Engineer: The target is an MbcA/ParS/Xre antitoxin family protein from an unclassified Marinifilum, with this sequence: MKQDENKTIDDPTPEDLLVKGVELFGSKVKFDHWMNCPNSFLGEIKPYYLMFESGGIKKIYDELIRLEYGVFR

The starting binder is this antibody Fv: VH: EVQLVESGGGLVQPKGSLKLSCAASGFTFSDYDMNWVRQAPGKGLEWVARIHKKSYGGVTYYADSVKDRFTISRDDSQSMLYLQMNNLKTEDTAMYYCVRSSFQYWGQGTSVTVSS VL: DIQMTQSPASLSASVGETVTITCRASGNTYLQVAWFQQKQGKSPQLLVYNINNLEDGVPSRFSGSGSGTQYSLKINSLQPEDFGSYYCQHASEISATFGGGTKLEIK

The two are predicted to dock like this:
Amino acid sequence: MKQDENKTIDDPTPEDLLVKGVELFGSKVKFDHWMNCPNSFLGEIKPYYLMFESGGIKKIYDELIRLEYGVFR
Amino acid sequence: EVQLVESGGGLVQPKGSLKLSCAASGFTFSDYDMNWVRQAPGKGLEWVARIHKKSYGGVTYYADSVKDRFTISRDDSQSMLYLQMNNLKTEDTAMYYCVRSSFQYWGQGTSVTVSS
Amino acid sequence: DIQMTQSPASLSASVGETVTITCRASGNTYLQVAWFQQKQGKSPQLLVYNINNLEDGVPSRFSGSGSGTQYSLKINSLQPEDFGSYYCQHASEISATFGGGTKLEIK
């Protein structure tokens, strides 16, 4: 796997988040479940709450990119 | 437990000024964006202003109805949120709520009445 | 800004009935739609976030749904404690917009 092929969006939109999440987890239902569970890498809160916070969408997106990299390694 | 306690409301004449305060406790205040939301007597909820956390630039945003008259600010060292209200109008009469970024936590509100 | 058009403005219903309150958004909400309950004399409380996720502690008789620009809050088997006002909301990291509200009165 080439690390150069992983895309990182500097200013992700909510749509970018949804596309990446569904891609990684295989369905919206599975992505929603992950988004609704407290997450230790995001401060022990449900990722959905970060969508209302400045910088929050990028934090979620970057975490999805990190998970994607680990899954394909 | 998260607590938000507003103060500084009262009776003021049109074109007057008033400064609202919100004391925050039970969470790391500097980690959160903050909002003011108001509700006129017998009416619905209206978002007023938002301030980002300082680590994200402290940028402020306002509803069109209050732009250029109201100023939201924060003091992270004292865990305080403020709303400076200038050139007040009768339509600014409302209960004013301090609200944390995810809208899970609301204060009890402080009442502002703008009347001649 | 996204405008939220909420209906009905008021609603009367009996205990045990099912009621539905609706909101229409003026544009794409990107899943950022919430519902709030406000009991008389109290601050609003979050019921539903991101269209269909119940806030912890909210009874399962409440449910949110919607897609595109149309959203609904449904209350099954209405209880006496459910009377009050309900508001839909779109919110982002920049701003928020509330619907006009629905006053729910129990017969």

Where do they meet?

Analyst: The heavy-chain loops gather around the target's E53, S54 and G55 loop. Light-chain residues cover the target's helical Y48, Y49, M51 and F52, reaching out to P14 and E15. Numbering runs sequentially along each chain. Every structure and every effect on binding here comes from computation, with no measurement behind it.

Engineer: What do heavy-chain Q104W and light-chain V33F do together? Q104, in CDR-H3, hydrogen-bonds to and rests against the target's Y49, while V33 has no lasting target contact.

Analyst: Computed binding goes up sharply, making this the running best. W104 keeps the packing without the hydrogen bond, and F33 stays off the target. Light-chain Y30 and N50 gain hydrogen bonds to the target's E15 and D32, though some packing is lost elsewhere. F33 may reposition the light-chain loops, but neither swap can take sole credit.

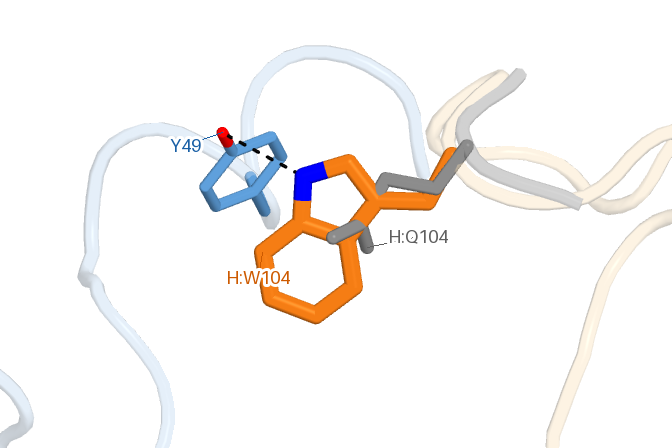
Heavy-chain Q104W beside the target's Y49, with the old side chain gray, the new one orange and target residues blue. Here and below, any dashes link polar atoms that lie close in one sampled model; some don't hold up in repeat predictions, and the text doesn't count them.

Engineer: How about heavy-chain K53Y with Y56Q, in CDR-H2? K53 forms a salt bridge with the target's E53 and hydrogen-bonds to S54, and Y56 lies against S54 and G55.

Analyst: Predicted binding is weaker. Y53 only grazes the target, and Q56 keeps the contact with S54 but not G55. Losing the charge pair and the ring's coverage could both contribute.

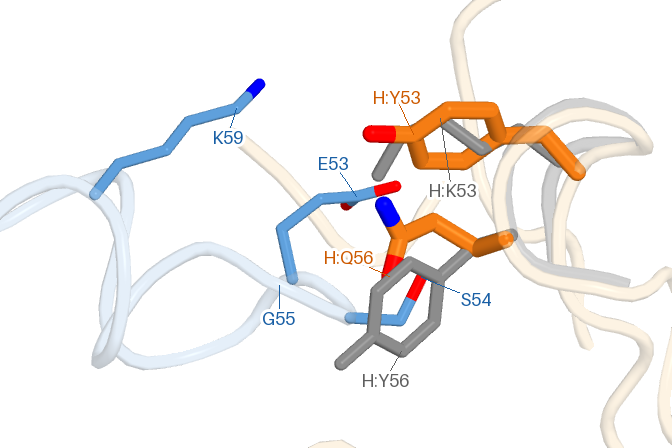
Heavy-chain K53Y and Y56Q with the target's E53, S54, G55 and K59.

Engineer: And heavy-chain D33H? This CDR-H1 aspartate hydrogen-bonds to the target's S54 and, through its backbone, to E53, although it sits near E53's like charge.

Analyst: The modelled interface deteriorates badly, and no reliable pose emerges. The small carboxylate probably suits the hydrogen bonds around S54 in a way a bulkier ring cannot, outweighing any relief of repulsion.

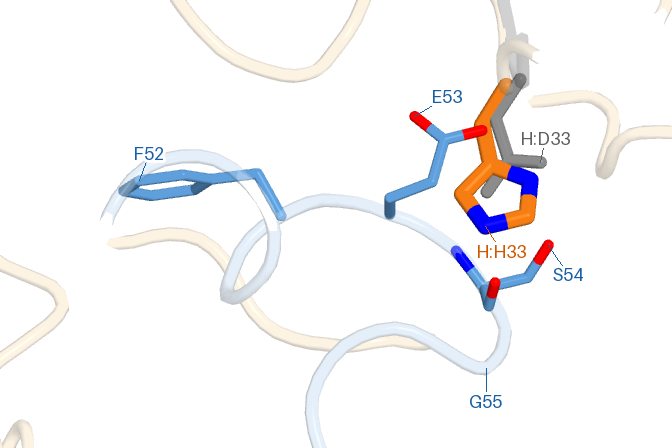
Heavy-chain D33H overlaid on the running best's pose, with the target's F52, E53, S54 and G55.

Engineer: What happens with heavy-chain H52Y plus W104R? H52 rests on the target's S54, and W104 on its Y49.

Analyst: Computed binding goes down steeply. The antibody's placement is too uncertain to read contacts from. Tyrosine might crowd the S54 loop, or arginine might suit Y49 poorly; this variant cannot separate the two.

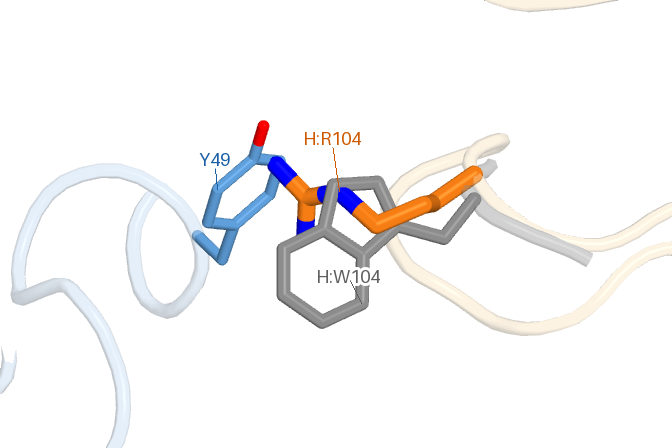
Heavy-chain W104R overlaid on the running best's pose, beside the target's Y49.

Engineer: Take light-chain F33Y and E93R. F33 makes no steady target contact, while E93, in CDR-L3, packs against the target's S54 and hydrogen-bonds to the backbone of G55.

Analyst: The pair is predicted to be very harmful, leaving no trustworthy pose. Arginine cannot accept a backbone hydrogen bond as glutamate can, though the added hydroxyl at position 33 could also disturb the antibody's own packing.

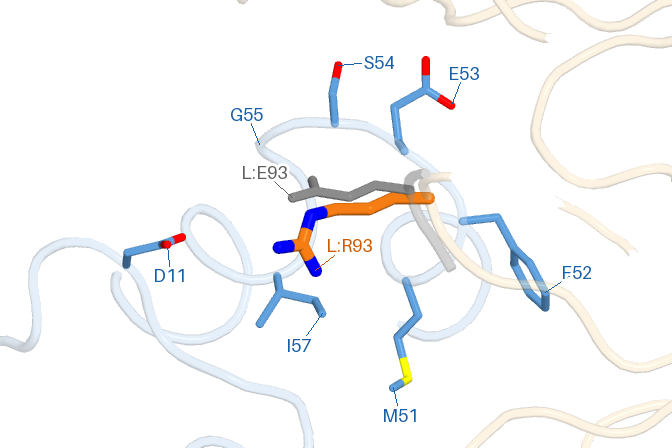
Light-chain E93R with nearby target residues, including E53, S54 and G55.

Engineer: What about heavy-chain W104R alone, replacing the ring that leans on the target's Y49?

Analyst: Predicted binding is weaker. Arginine still reaches Y49, but light-chain N50 and N53 lose their hydrogen bonds to the target's D32, a distant effect with no evident cause. The drop is milder than with H52Y included, which suggests that swap does harm of its own.

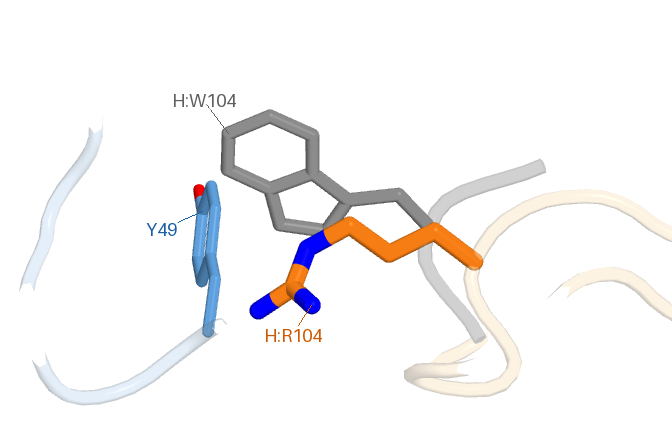
Heavy-chain W104R beside the target's Y49.

Engineer: Suppose heavy-chain Y32K comes with light-chain E93Y. Y32 only brushes the target's E53, and E93 holds its S54 and G55.

Analyst: The modelled interface deteriorates severely, with no dependable placement. Both variants that remove E93 fare this way, hinting that the glutamate matters, but each carries a second swap that could be responsible.

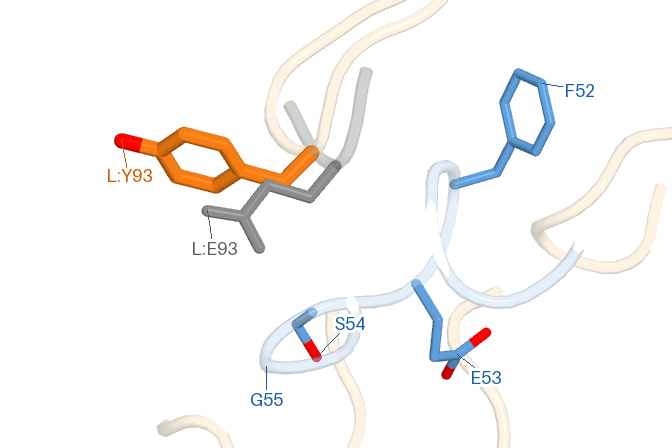
Light-chain E93Y overlaid on the running best's pose, with the target's F52, E53, S54 and G55.

Engineer: How do heavy-chain D31G and S102D fare? In the running best, D31 skims the target's E53, and S102 skims its Y49 and F52.

Analyst: They are predicted to be harmless, with about the same result, so the running best stands. Both new residues remain marginal contacts, which probably explains the tolerance, although light-chain N53 loses its hydrogen bond to the target's D32.

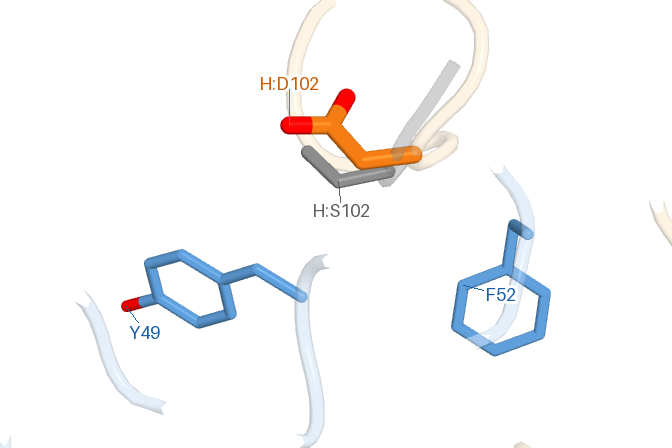
Heavy-chain S102D near the target's Y49 and F52.

Engineer: Consider heavy-chain Y56L with light-chain Y49E. Y56 covers the target's S54 and G55. Light-chain Y49, a framework residue, hydrogen-bonds to the target's N36 and packs against N36 and Y48.

Analyst: Computed binding goes down. E49 keeps the Y48 contact and forms a salt bridge with the target's K46, but light-chain D56 loses its own, so the charge pair seems merely to change hands. Heavy-chain L56 misses G55, as glutamine did there, which may also cost something.

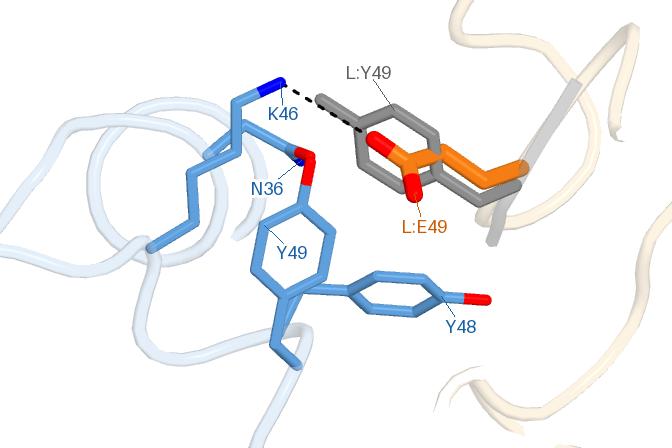
Light-chain Y49E with the target's N36, K46, Y48 and Y49.

Engineer: What of heavy-chain S101D and F103P, in CDR-H3? S101 hydrogen-bonds to the target's E53, and F103 has no regular contact with the target.

Analyst: Predicted binding is far weaker, and the pose is unresolved. Aspartate would put a negative charge where a hydroxyl meets E53, and proline could distort the loop. Either is plausible.

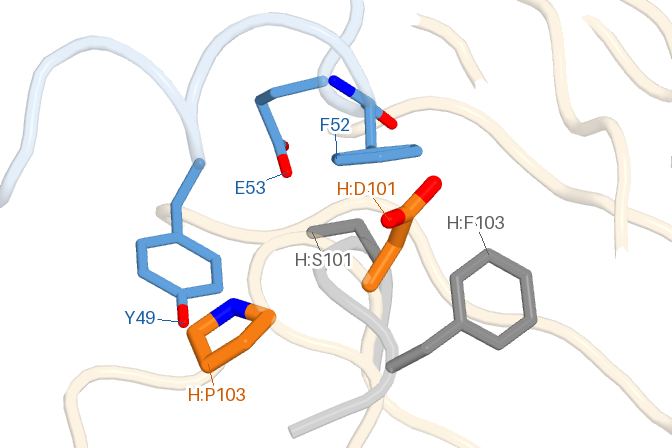
Heavy-chain S101D and F103P overlaid on the running best's pose, with the target's Y49, F52 and E53.

Engineer: And heavy-chain Y32N with D33P? Y32 hardly meets the target's E53, while D33 hydrogen-bonds to both E53 and S54.

Analyst: This is predicted to be very harmful, and no convincing complex forms. Proline has neither the carboxylate nor a backbone NH to offer. That fits the histidine result at position 33, though Y32N may contribute.

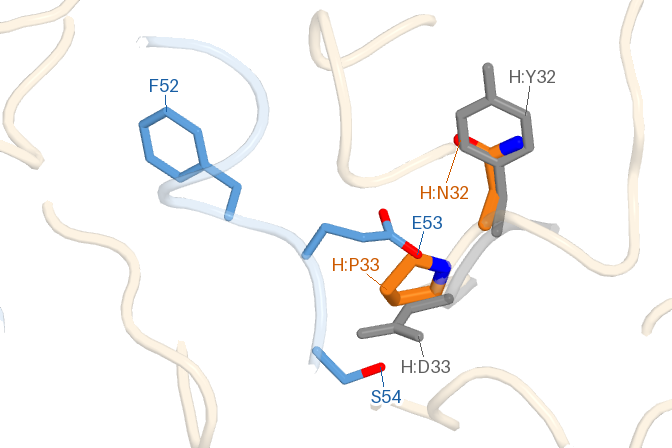
Heavy-chain D33P and Y32N overlaid on the running best's pose, with the target's F52, E53 and S54.

Engineer: What if heavy-chain H52Y is paired with W104Q, which restores the starting glutamine? The old residues touch the target's S54 and Y49, respectively.

Analyst: Computed binding goes down a long way, again without a credible pose. Glutamine at 104 is compatible with a defined pose in the starting design, so suspicion falls on H52Y, perhaps too large beside S54.

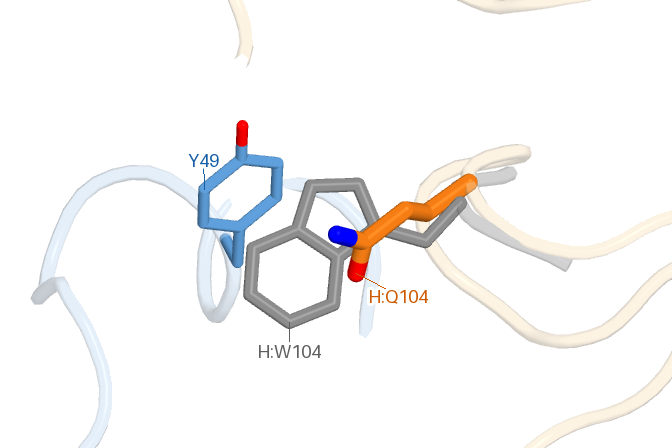
Heavy-chain W104Q overlaid on the running best's pose, beside the target's Y49.

Engineer: How does light-chain Y30T do? This CDR-L1 tyrosine lies against the target's P14 and E15 and hydrogen-bonds to E15.

Analyst: The modelled interface improves, and the variant becomes the running best. Threonine keeps those contacts and adds the target's L18. Its shorter side chain probably lets the loop settle closer to the helix while still supplying a hydroxyl for E15.

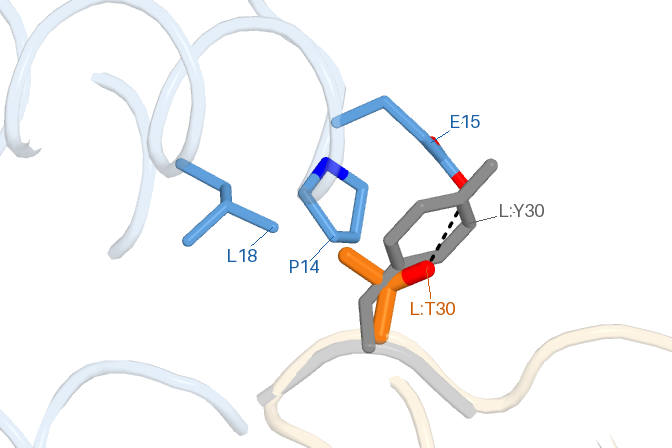
Light-chain Y30T with the target's P14, E15 and L18.

Engineer: And next door, light-chain L31F? The leucine nestles against the target's L17, L18 and M51.

Analyst: Predicted binding is weaker. The ring keeps L18 and M51 and reaches the target's F31 and Y48, but leaves L17. Light-chain N50 and N53 lose their hydrogen bonds to the target's D32, so the extra bulk may nudge neighboring contacts apart.

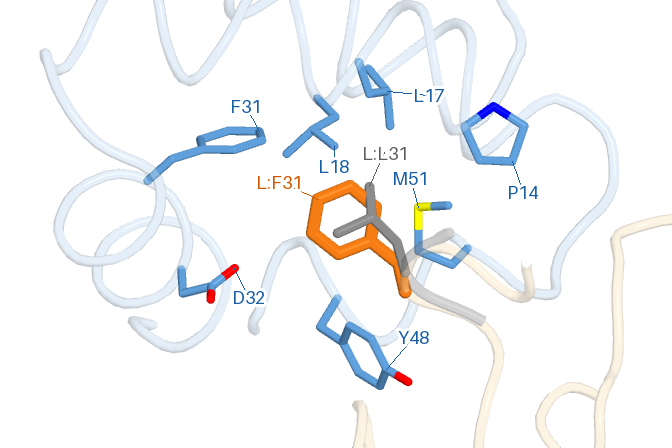
Light-chain L31F among target residues including L17, L18, F31, Y48 and M51.

Engineer: What about heavy-chain W104Q with light-chain Y49N? W104 now rests on the target's Y49 and F52. Light-chain Y49 hydrogen-bonds to the target's N36 and K46 and packs against N36 and Y48.

Analyst: Computed binding goes up, giving a new running best. Q104 retains the target's Y49 and N49 retains its Y48. Several hydrogen bonds disappear, but heavy-chain S102 now packs against the target's Y49, light-chain L31 against F31, and light-chain N53 against N36. Removing two large rings may allow a closer fit, though their separate effects are unknown.

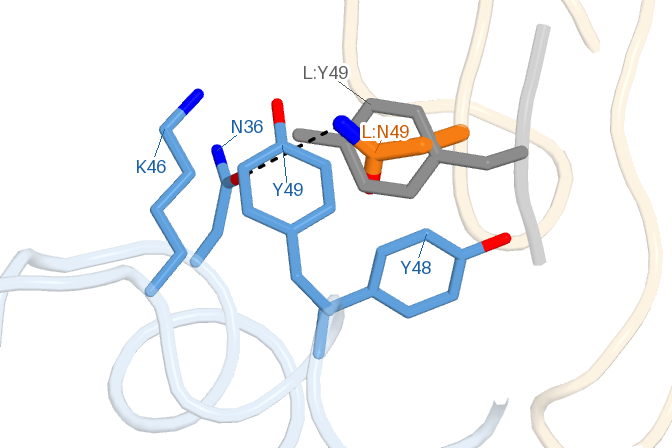
Light-chain Y49N with the target's N36, K46, Y48 and Y49.

Engineer: Which design is best overall?

Analyst: That variant, with a confidently modelled interface and much stronger predicted binding than the start. It carries light-chain Y30T, V33F and Y49N, with heavy-chain 104 back to glutamine. Its sequence is: VH: EVQLVESGGGLVQPKGSLKLSCAASGFTFSDYDMNWVRQAPGKGLEWVARIHKKSYGGVTYYADSVKDRFTISRDDSQSMLYLQMNNLKTEDTAMYYCVRSSFQYWGQGTSVTVSS VL: DIQMTQSPASLSASVGETVTITCRASGNTTLQFAWFQQKQGKSPQLLVNNINNLEDGVPSRFSGSGSGTQYSLKINSLQPEDFGSYYCQHASEISATFGGGTKLEIK

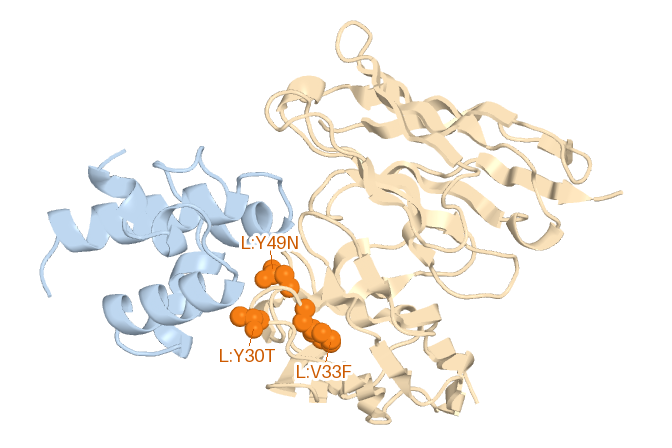
The final complex, with the target pale blue, the binder pale orange and side chains that differ from the start as orange spheres.

Engineer: So what does this target want from a binder?

Analyst: At the target's E53 to G55 loop, the predictions favor keeping the polar network: heavy-chain D33 for hydrogen bonds, K53 for the opposite charge and S101 for a hydroxyl, with heavy-chain H52 and Y56 and light-chain E93 packed around S54. Only D33 is changed in isolation, so the case for the others is less certain.

On the helices, they favor modest side chains: light-chain threonine at 30 by the target's E15 and L18, leucine at 31 on its hydrophobic patch, and asparagine at 49 against its Y48, paired with heavy-chain glutamine at 104 against its Y49. Light-chain F33 accompanies the large gain, perhaps as internal support.

They disfavor replacing heavy-chain D33, or introducing tyrosine at heavy-chain 52, arginine at heavy-chain 104 or phenylalanine at light-chain 31. A new contact appears to be worth little when it displaces existing ones.